# Editing a nanobody against an Alistipes sigma-70 protein

The target was RNA polymerase subunit sigma-70 from Alistipes, possibly just one domain of it. Sigma factors direct bacterial RNA polymerase to promoters. The site was mostly helical and mixed charged with hydrophobic side chains.

Target sequence: MEESEFNIRVLCLRDKMFRFARSILNRRDEAEDVTHDTIEKLWRRREFLDGCRDVEAFAMTSLRNGCYDRLRRVRPLAGDTFPFLAAEAEDERAEAREIVAKAMARLSPKLREVLHLKDIEGYATHEIARMLGVEENQVRTILSRARRGLRETIEKMDYGTNDGRY

Starting nanobody (VHH): QVQLVETGGGLVQPGGSLRLSCTASGFTGGMSLLNWVRQAPGKGLEWLSSIVGVVGLKTYADSVKGRFTISRDNAKNTLYLQMNSLQPDDTAVYFCAREPNIFDIRGPEYWGQGTQVTVSS

A model of the two together, with the target as the first chain:
Amino acid sequence: MEESEFNIRVLCLRDKMFRFARSILNRRDEAEDVTHDTIEKLWRRREFLDGCRDVEAFAMTSLRNGCYDRLRRVRPLAGDTFPFLAAEAEDERAEAREIVAKAMARLSPKLREVLHLKDIEGYATHEIARMLGVEENQVRTILSRARRGLRETIEKMDYGTNDGRY
Amino acid sequence: QVQLVETGGGLVQPGGSLRLSCTASGFTGGMSLLNWVRQAPGKGLEWLSSIVGVVGLKTYADSVKGRFTISRDNAKNTLYLQMNSLQPDDTAVYFCAREPNIFDIRGPEYWGQGTQVTVSS
Repeated sequence: MEESEFNIRVLCLRDKMFRFARSILNRRDEAEDVTHDTIEKLWRRREFLDGCRDVEAFAMTSLRNGCYDRLRRVRPLAGDTFPFLAAEAEDERAEAREIVAKAMARLSPKLREVLHLKDIEGYATHEIARMLGVEENQVRTILSRARRGLRETIEKMDYGTNDGRY
Repeated sequence: QVQLVETGGGLVQPGGSLRLSCTASGFTGGMSLLNWVRQAPGKGLEWLSSIVGVVGLKTYADSVKGRFTISRDNAKNTLYLQMNSLQPDDTAVYFCAREPNIFDIRGPEYWGQGTQVTVSS
């Protein structure tokens, strides 16, 4: 795969890869690092991409694996990754983004991953199934559960914690 | 490819009500942000309200809180704005606009043609 084809098929995915990594790692700096590392690894082995039927699914799977390699290391899971969003609260839409982000962070990893791939990135259920190595019917079940859980969490945040904080 | 069409504008007396509709052709998937925006004569664009698709979280500008209500019918791909207690300074062209997802800071990429609302005796 030549550089121009790599840029079109892989490098264009950088922002999607970063957003997905951030949803898994919940740390901006680590998400940037794993995204760069994954793209670099794909570049080094770009000849092997010539036989790949779905380069995007392979790239997103490779990114996910890199994220989980990082999670297996011991690290703090302090809530300090969320508090800074409230400083942008002068914009009502920024507040809505923060509420949704906090609610998504409360989902289990599998629910959050499927929700992100479908409802943020817009992948079809069969594409998600291929990326995650699961059945398409399982993706539908997970998505339904994730959406219900997200809605319920947001409703609780509106009812139980309206004290003007982040 | 998304296309947005506003309807429901018209002439109304002060204190009156109107319901605007915005019908989308095309995908308006889960975390899309749908907006109502207006442009009064001689002024710039003013954001009024937004709704997050799959979760239904609503936001309003202070200028319209308590008077305007945003809603969405996902089955019909239709966005609504119920406007109550209309005053002459609500006279504007009203637009619906779509952002691909709530986390995309680039702003709306699809806009309707707008519908005129005139509040006058």

Numbering runs sequentially along each chain, without an antibody scheme. All structures and binding effects were computed rather than measured, so they may be mistaken.

## Mutant 1: I102E/F103E

In the binder's CDR3, Ile102 lay against target Ala96, Arg97 and Val100, and Phe103 against target Val100, Ala101, Met104 and Ile120. With I102E/F103E introduced, predicted affinity fell.

The mutant could not be placed reliably on the target. Two carboxylates were probably too costly to bury on this largely hydrophobic patch. The starting sequence remained the working design.

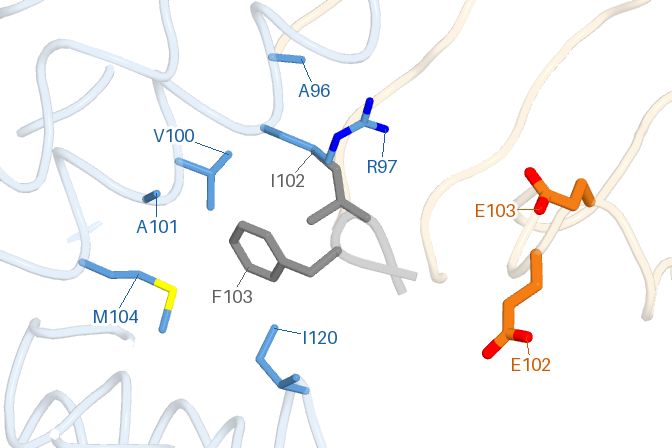
I102E/F103E near target Val100, Met104 and Ile120, with old side chains gray, new ones orange and target residues blue. The close-ups each come from a single predicted structure, whose polar contacts are dashed; the text follows the consensus of the predictions, so the two can differ.

## Mutant 2: T59R

Binder Thr59, in CDR2, rested against target Glu92. The predicted effect of T59R was stronger binding.

Arg59 formed salt bridges with target Glu92 and Glu95, and the binder shifted, moving its Trp47 off target Arg93 and onto Ala89. A long, positive side chain seemed well suited to two acids one helical turn apart. This mutant became the working design.

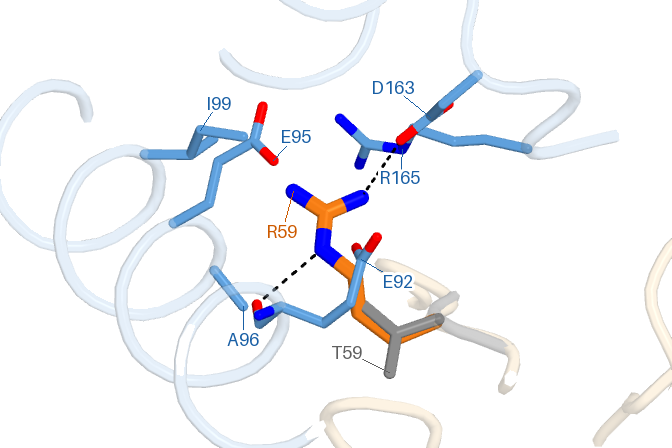
T59R beside target Glu92, Glu95 and Ala96.

## Mutant 3: R59G/R106Y

Binder Arg59 held those two salt bridges, while Arg106 in CDR3 had no consistent partner. In mutant R59G/R106Y, predicted binding was diminished.

Gly59 only grazed target Glu92, Tyr106 found no lasting contact, and the binder shifted. The lost bridges were a plausible cause, though the edits were not separated. Neither was kept.

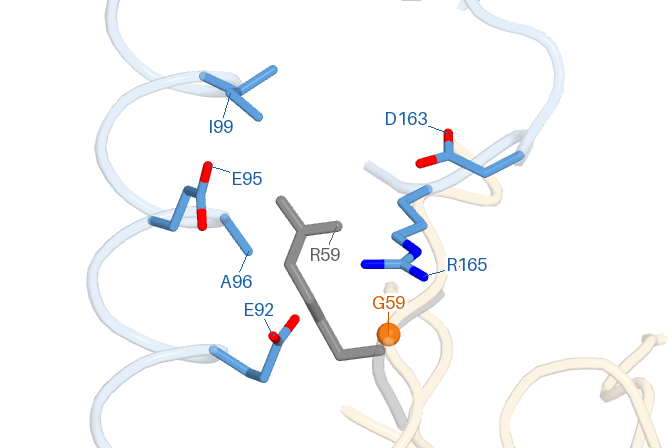
R59G beside target Glu92 and Glu95.

## Mutant 4: L57W/R59T

In the binder's CDR2, Leu57 sat among target Ala96, Ile99 and Ile154, and Arg59 paired with target Glu92 and Glu95. The model suggested that L57W/R59T left affinity far lower than before.

No dependable binding arrangement emerged. The starting design had found one with Thr59, which pointed to tryptophan being too bulky at position 57.

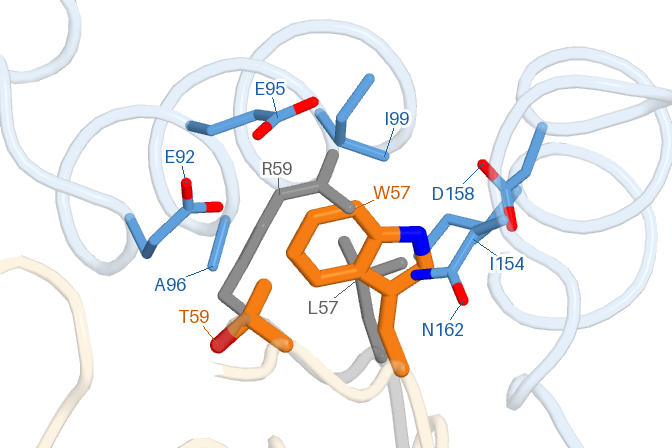
L57W/R59T near target Glu92, Glu95, Ile99 and Ile154.

## Mutant 5: G29N/L33W

In the binder's CDR1, Gly29 made no regular contact and Leu33 only brushed target Arg93. Built from the working design, G29N/L33W was predicted to be the stronger binder.

Asn29 hydrogen-bonded to the backbone of target Asp119, and Trp33 covered target Arg93 and Ala96. As the pose shifted, binder Thr28, Gly30 and Asn35 gained hydrogen bonds to target Lys118, Asp119 and Arg93 respectively, while binder Ile102 left target Ala96 and Arg97. The pair probably seated CDR1 more snugly. Both edits joined T59R in the working design.

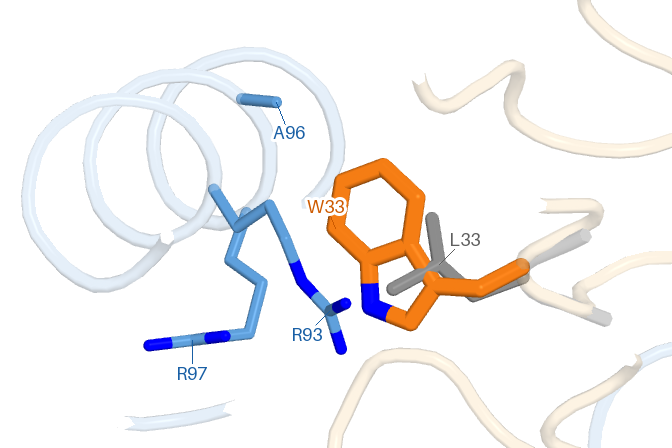
L33W beside target Arg93, Ala96 and Arg97.

## Mutant 6: E99Y/E109Q

Two acids in the binder's CDR3 made salt bridges, Glu99 with target Arg93 and Glu109 with target Arg73 and Arg75. E99Y/E109Q had no clear effect on computed binding.

Tyr99 leaned on target Leu85 and Arg93, and Gln109 skimmed target Phe84. New packing in the shifted pose may have offset the lost bridges, or they may have been worth little. The working design was unchanged.

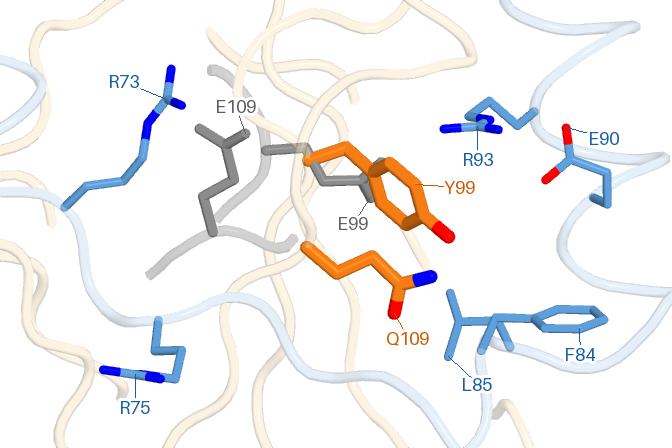
E99Y/E109Q near target Arg73, Arg75, Leu85 and Arg93.

## Mutant 7: L57K

Binder Leu57 now contacted target Asp158 as well as Ala96, Ile99 and Ile154. With L57K introduced, modelled affinity fell sharply.

Lys57 still touched target Ala96 and gained a salt bridge to Asp163, but left both isoleucines. The ion pair apparently could not replace that hydrophobic packing.

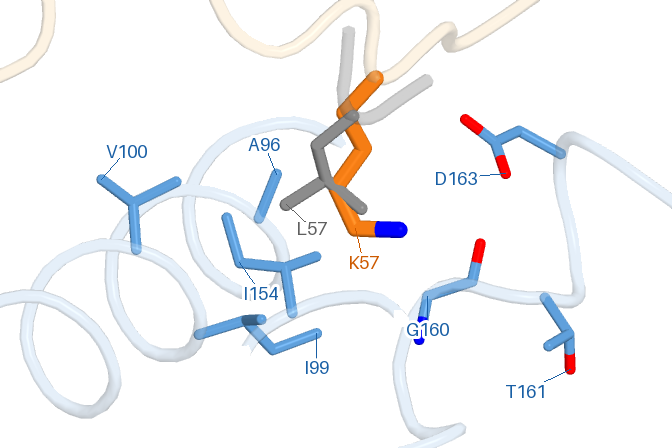
L57K among target Ala96, Ile99, Ile154 and Asp163.

## Mutant 8: I102Q

In the working design, binder Ile102 rested on target Val100 alone. The expected effect of I102Q was much weaker binding.

Gln102 also touched Val100, so the local contacts did not explain so large a drop. A polar amide may have suited the valine poorly. The binder also shifted, its Met31 losing target Val100 and its Thr28 the hydrogen bond to target Lys118.

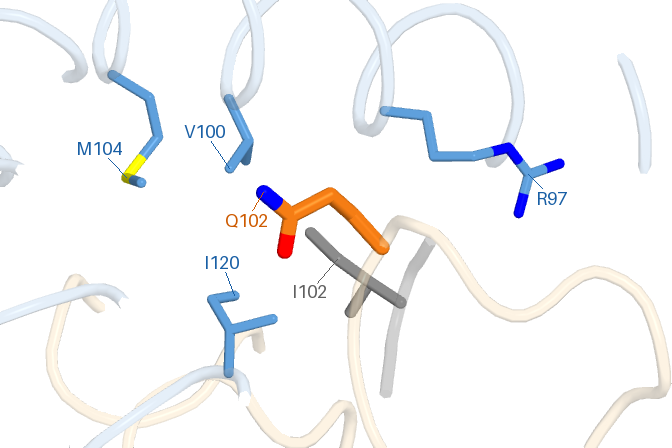
I102Q near target Arg97, Val100 and Met104.

## Mutant 9: L57D

Binder Leu57 spanned target Ala96, Ile99, Ile154 and Asp158. In mutant L57D, predicted binding was greatly diminished.

Asp57 lost all of that packing and sat close to the negative charge of target Asp158. A short acid probably paid twice here, by uncovering hydrophobic surface and by repelling its neighbour.

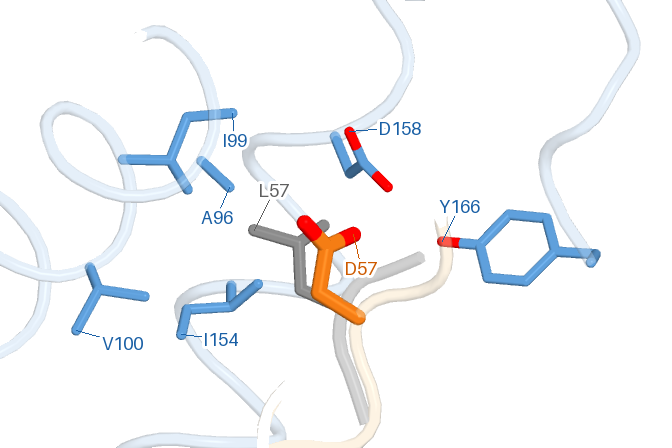
L57D among target Ile99, Ile154 and Asp158.

## Mutant 10: E99R

Binder Glu99 was paired with target Arg93. The model suggested that E99R left affinity about where it was.

Arg99 now faced a like charge, while binder Pro108 and Tyr110 picked up target Arg73 and Val74 respectively. Tolerance of a full charge reversal implied that the original bridge contributed little. The edit was not carried forward.

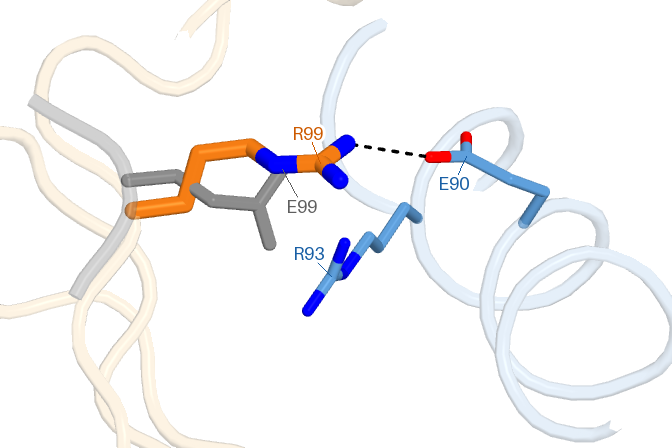
E99R near target Glu90 and Arg93.

## Mutant 11: R59T/E99R

Binder Arg59 by now bridged target Glu92, Glu95 and Asp158, touched Ala96 and hydrogen-bonded to the Glu92 backbone. Binder Glu99 paired with target Arg93. The R59T/E99R mutant of the working design was computed to be the weaker binder.

Thr59 kept only packing against target Glu92, and Arg99 again faced target Arg93. Since E99R alone was roughly neutral, the loss most likely came from removing Arg59.

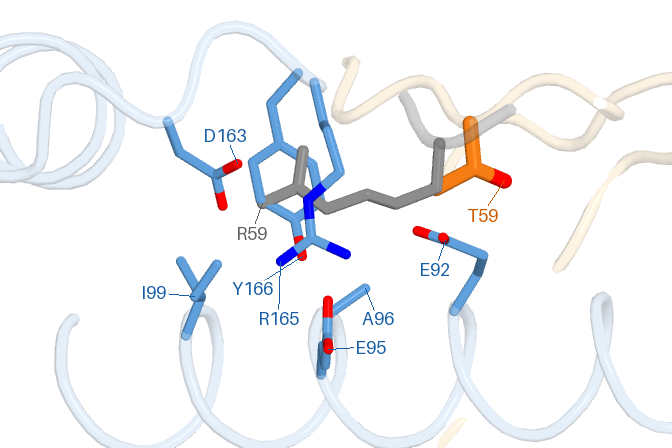
R59T beside target Glu92, Glu95 and Ala96.

## Mutant 12: L57E

Binder Leu57 filled the space between target Ala96, Ile99, Ile154 and Asp158. L57E weakened predicted binding.

Glu57 retained target Ala96 and Ile99 but lost Ile154 and lay near the acidic Asp158, which no longer paired with binder Arg59. Keeping Ile99 may explain why glutamate cost less than aspartate or lysine.

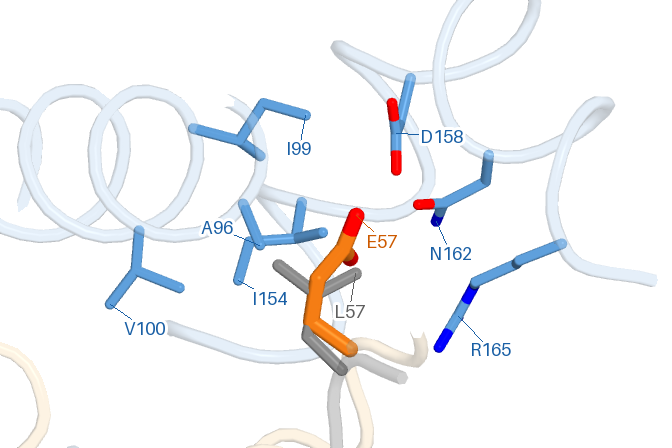
L57E among target Ala96, Ile99 and Asp158.

## Mutant 13: W33Q

Binder Trp33 lay across target Arg93 and Ala96. With W33Q introduced, computed affinity dropped.

Gln33 scarcely reached either residue, and the hydrogen bonds from binder Thr28, Gly30 and Asn35 disappeared. Binder Asn29 was still present, so the broad indole ring appeared to matter in itself, perhaps by holding CDR1 in position.

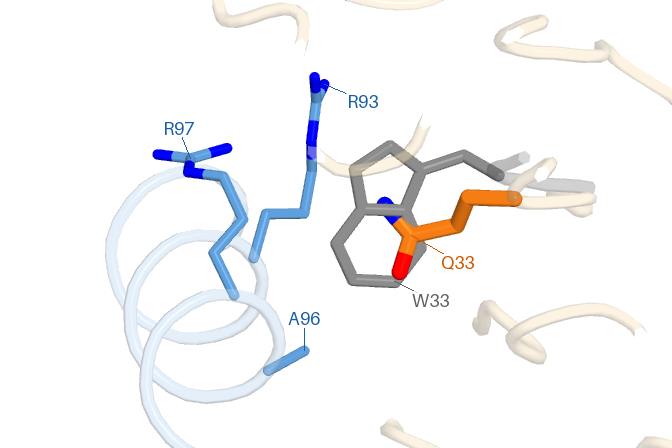
W33Q beside target Arg93, Ala96 and Arg97.

## Mutant 14: K58T/R59W

In the binder's CDR2, Lys58 had no stable target contact, while Arg59 engaged target Glu92, Glu95, Ala96 and Asp158. The predicted effect of K58T/R59W was far weaker binding.

Trp59 touched only target Ala96, and Thr58 just reached target Asn162. The pose shifted, pulling binder Leu57 off Ala96. Losing the positive charge at 59 fitted the earlier results, although K58T may have contributed.

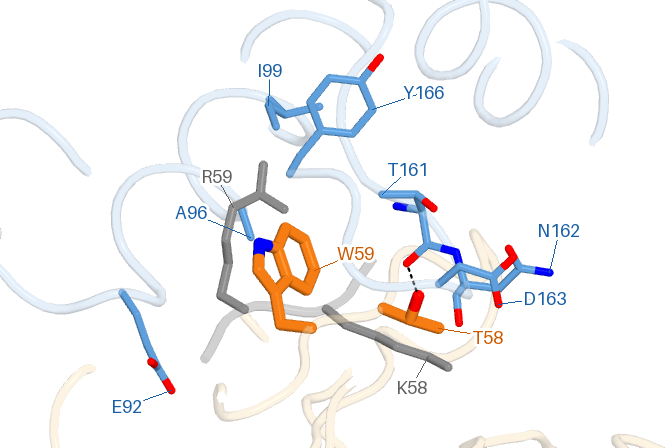
K58T/R59W near target Glu92, Ala96 and Asn162.

## Mutant 15: M31H/I102R

Binder Met31, in CDR1, nestled against target Val100, Asp119 and Ile120, with a main-chain hydrogen bond to Asp119. Binder Ile102 also touched Val100. In mutant M31H/I102R, modelled binding was severely diminished.

No convincing placement was found. Both edits brought polar groups to the same hydrophobic patch, a likely problem, but their shares could not be separated.

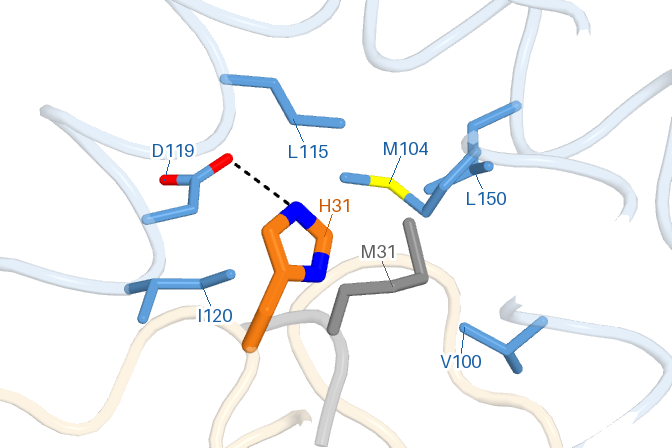
M31H among target Val100, Asp119 and Ile120.

## Mutant 16: N101Q

Binder Asn101, in CDR3, made only glancing contact with target Ile120. The model suggested that N101Q left affinity essentially unchanged.

Gln101 touched Ile120 just as lightly, as might be expected of a conservative edit at a marginal contact. It was not kept.

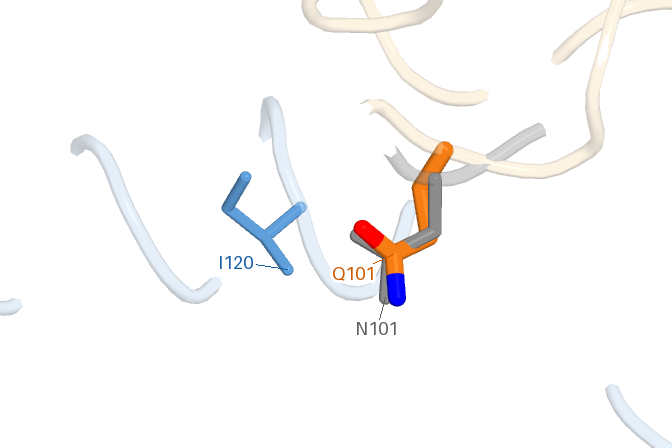
N101Q beside target Ile120.

## The best design and what this target wants

The best design was mutant 5, carrying G29N/L33W/T59R. It was predicted to bind far better than the start, with moderate confidence in its interface.

Final sequence: QVQLVETGGGLVQPGGSLRLSCTASGFTNGMSWLNWVRQAPGKGLEWLSSIVGVVGLKRYADSVKGRFTISRDNAKNTLYLQMNSLQPDDTAVYFCAREPNIFDIRGPEYWGQGTQVTVSS

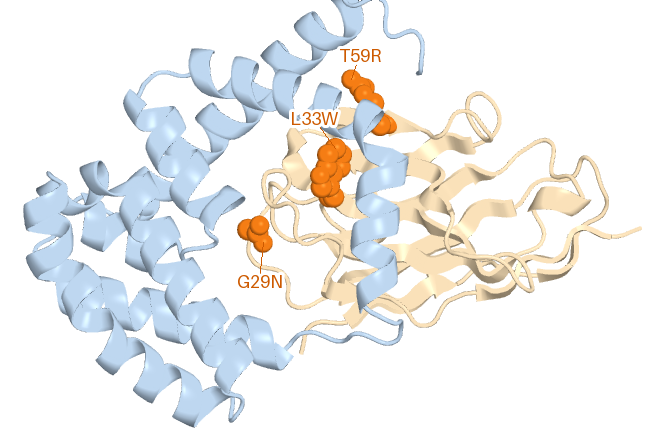
The whole final complex, with the target pale blue, the binder pale orange and the G29N/L33W/T59R side chains as orange spheres.

The predictions favor a hydrophobic core on the binder: Leu57 against target Ala96, Ile99 and Ile154, and Met31, Ile102 and Phe103 around target Val100. The evidence is firmest for Leu57 and Ile102, since the other two were changed only in pairs. Beside that core, the predictions favor arginine at binder position 59 to reach target Glu92, Glu95 and Asp158. They also favor a large aromatic at 33 over target Arg93, accompanied by binder Asn29, whose separate value was untested.

Binder positions 99, 101 and 109 tolerated the edits tried, so a modelled salt bridge is not necessarily an important one. The predictions argue against charge or great bulk at 57, polar side chains facing target Val100, a smaller polar residue at 33, and giving up the positive charge at 59.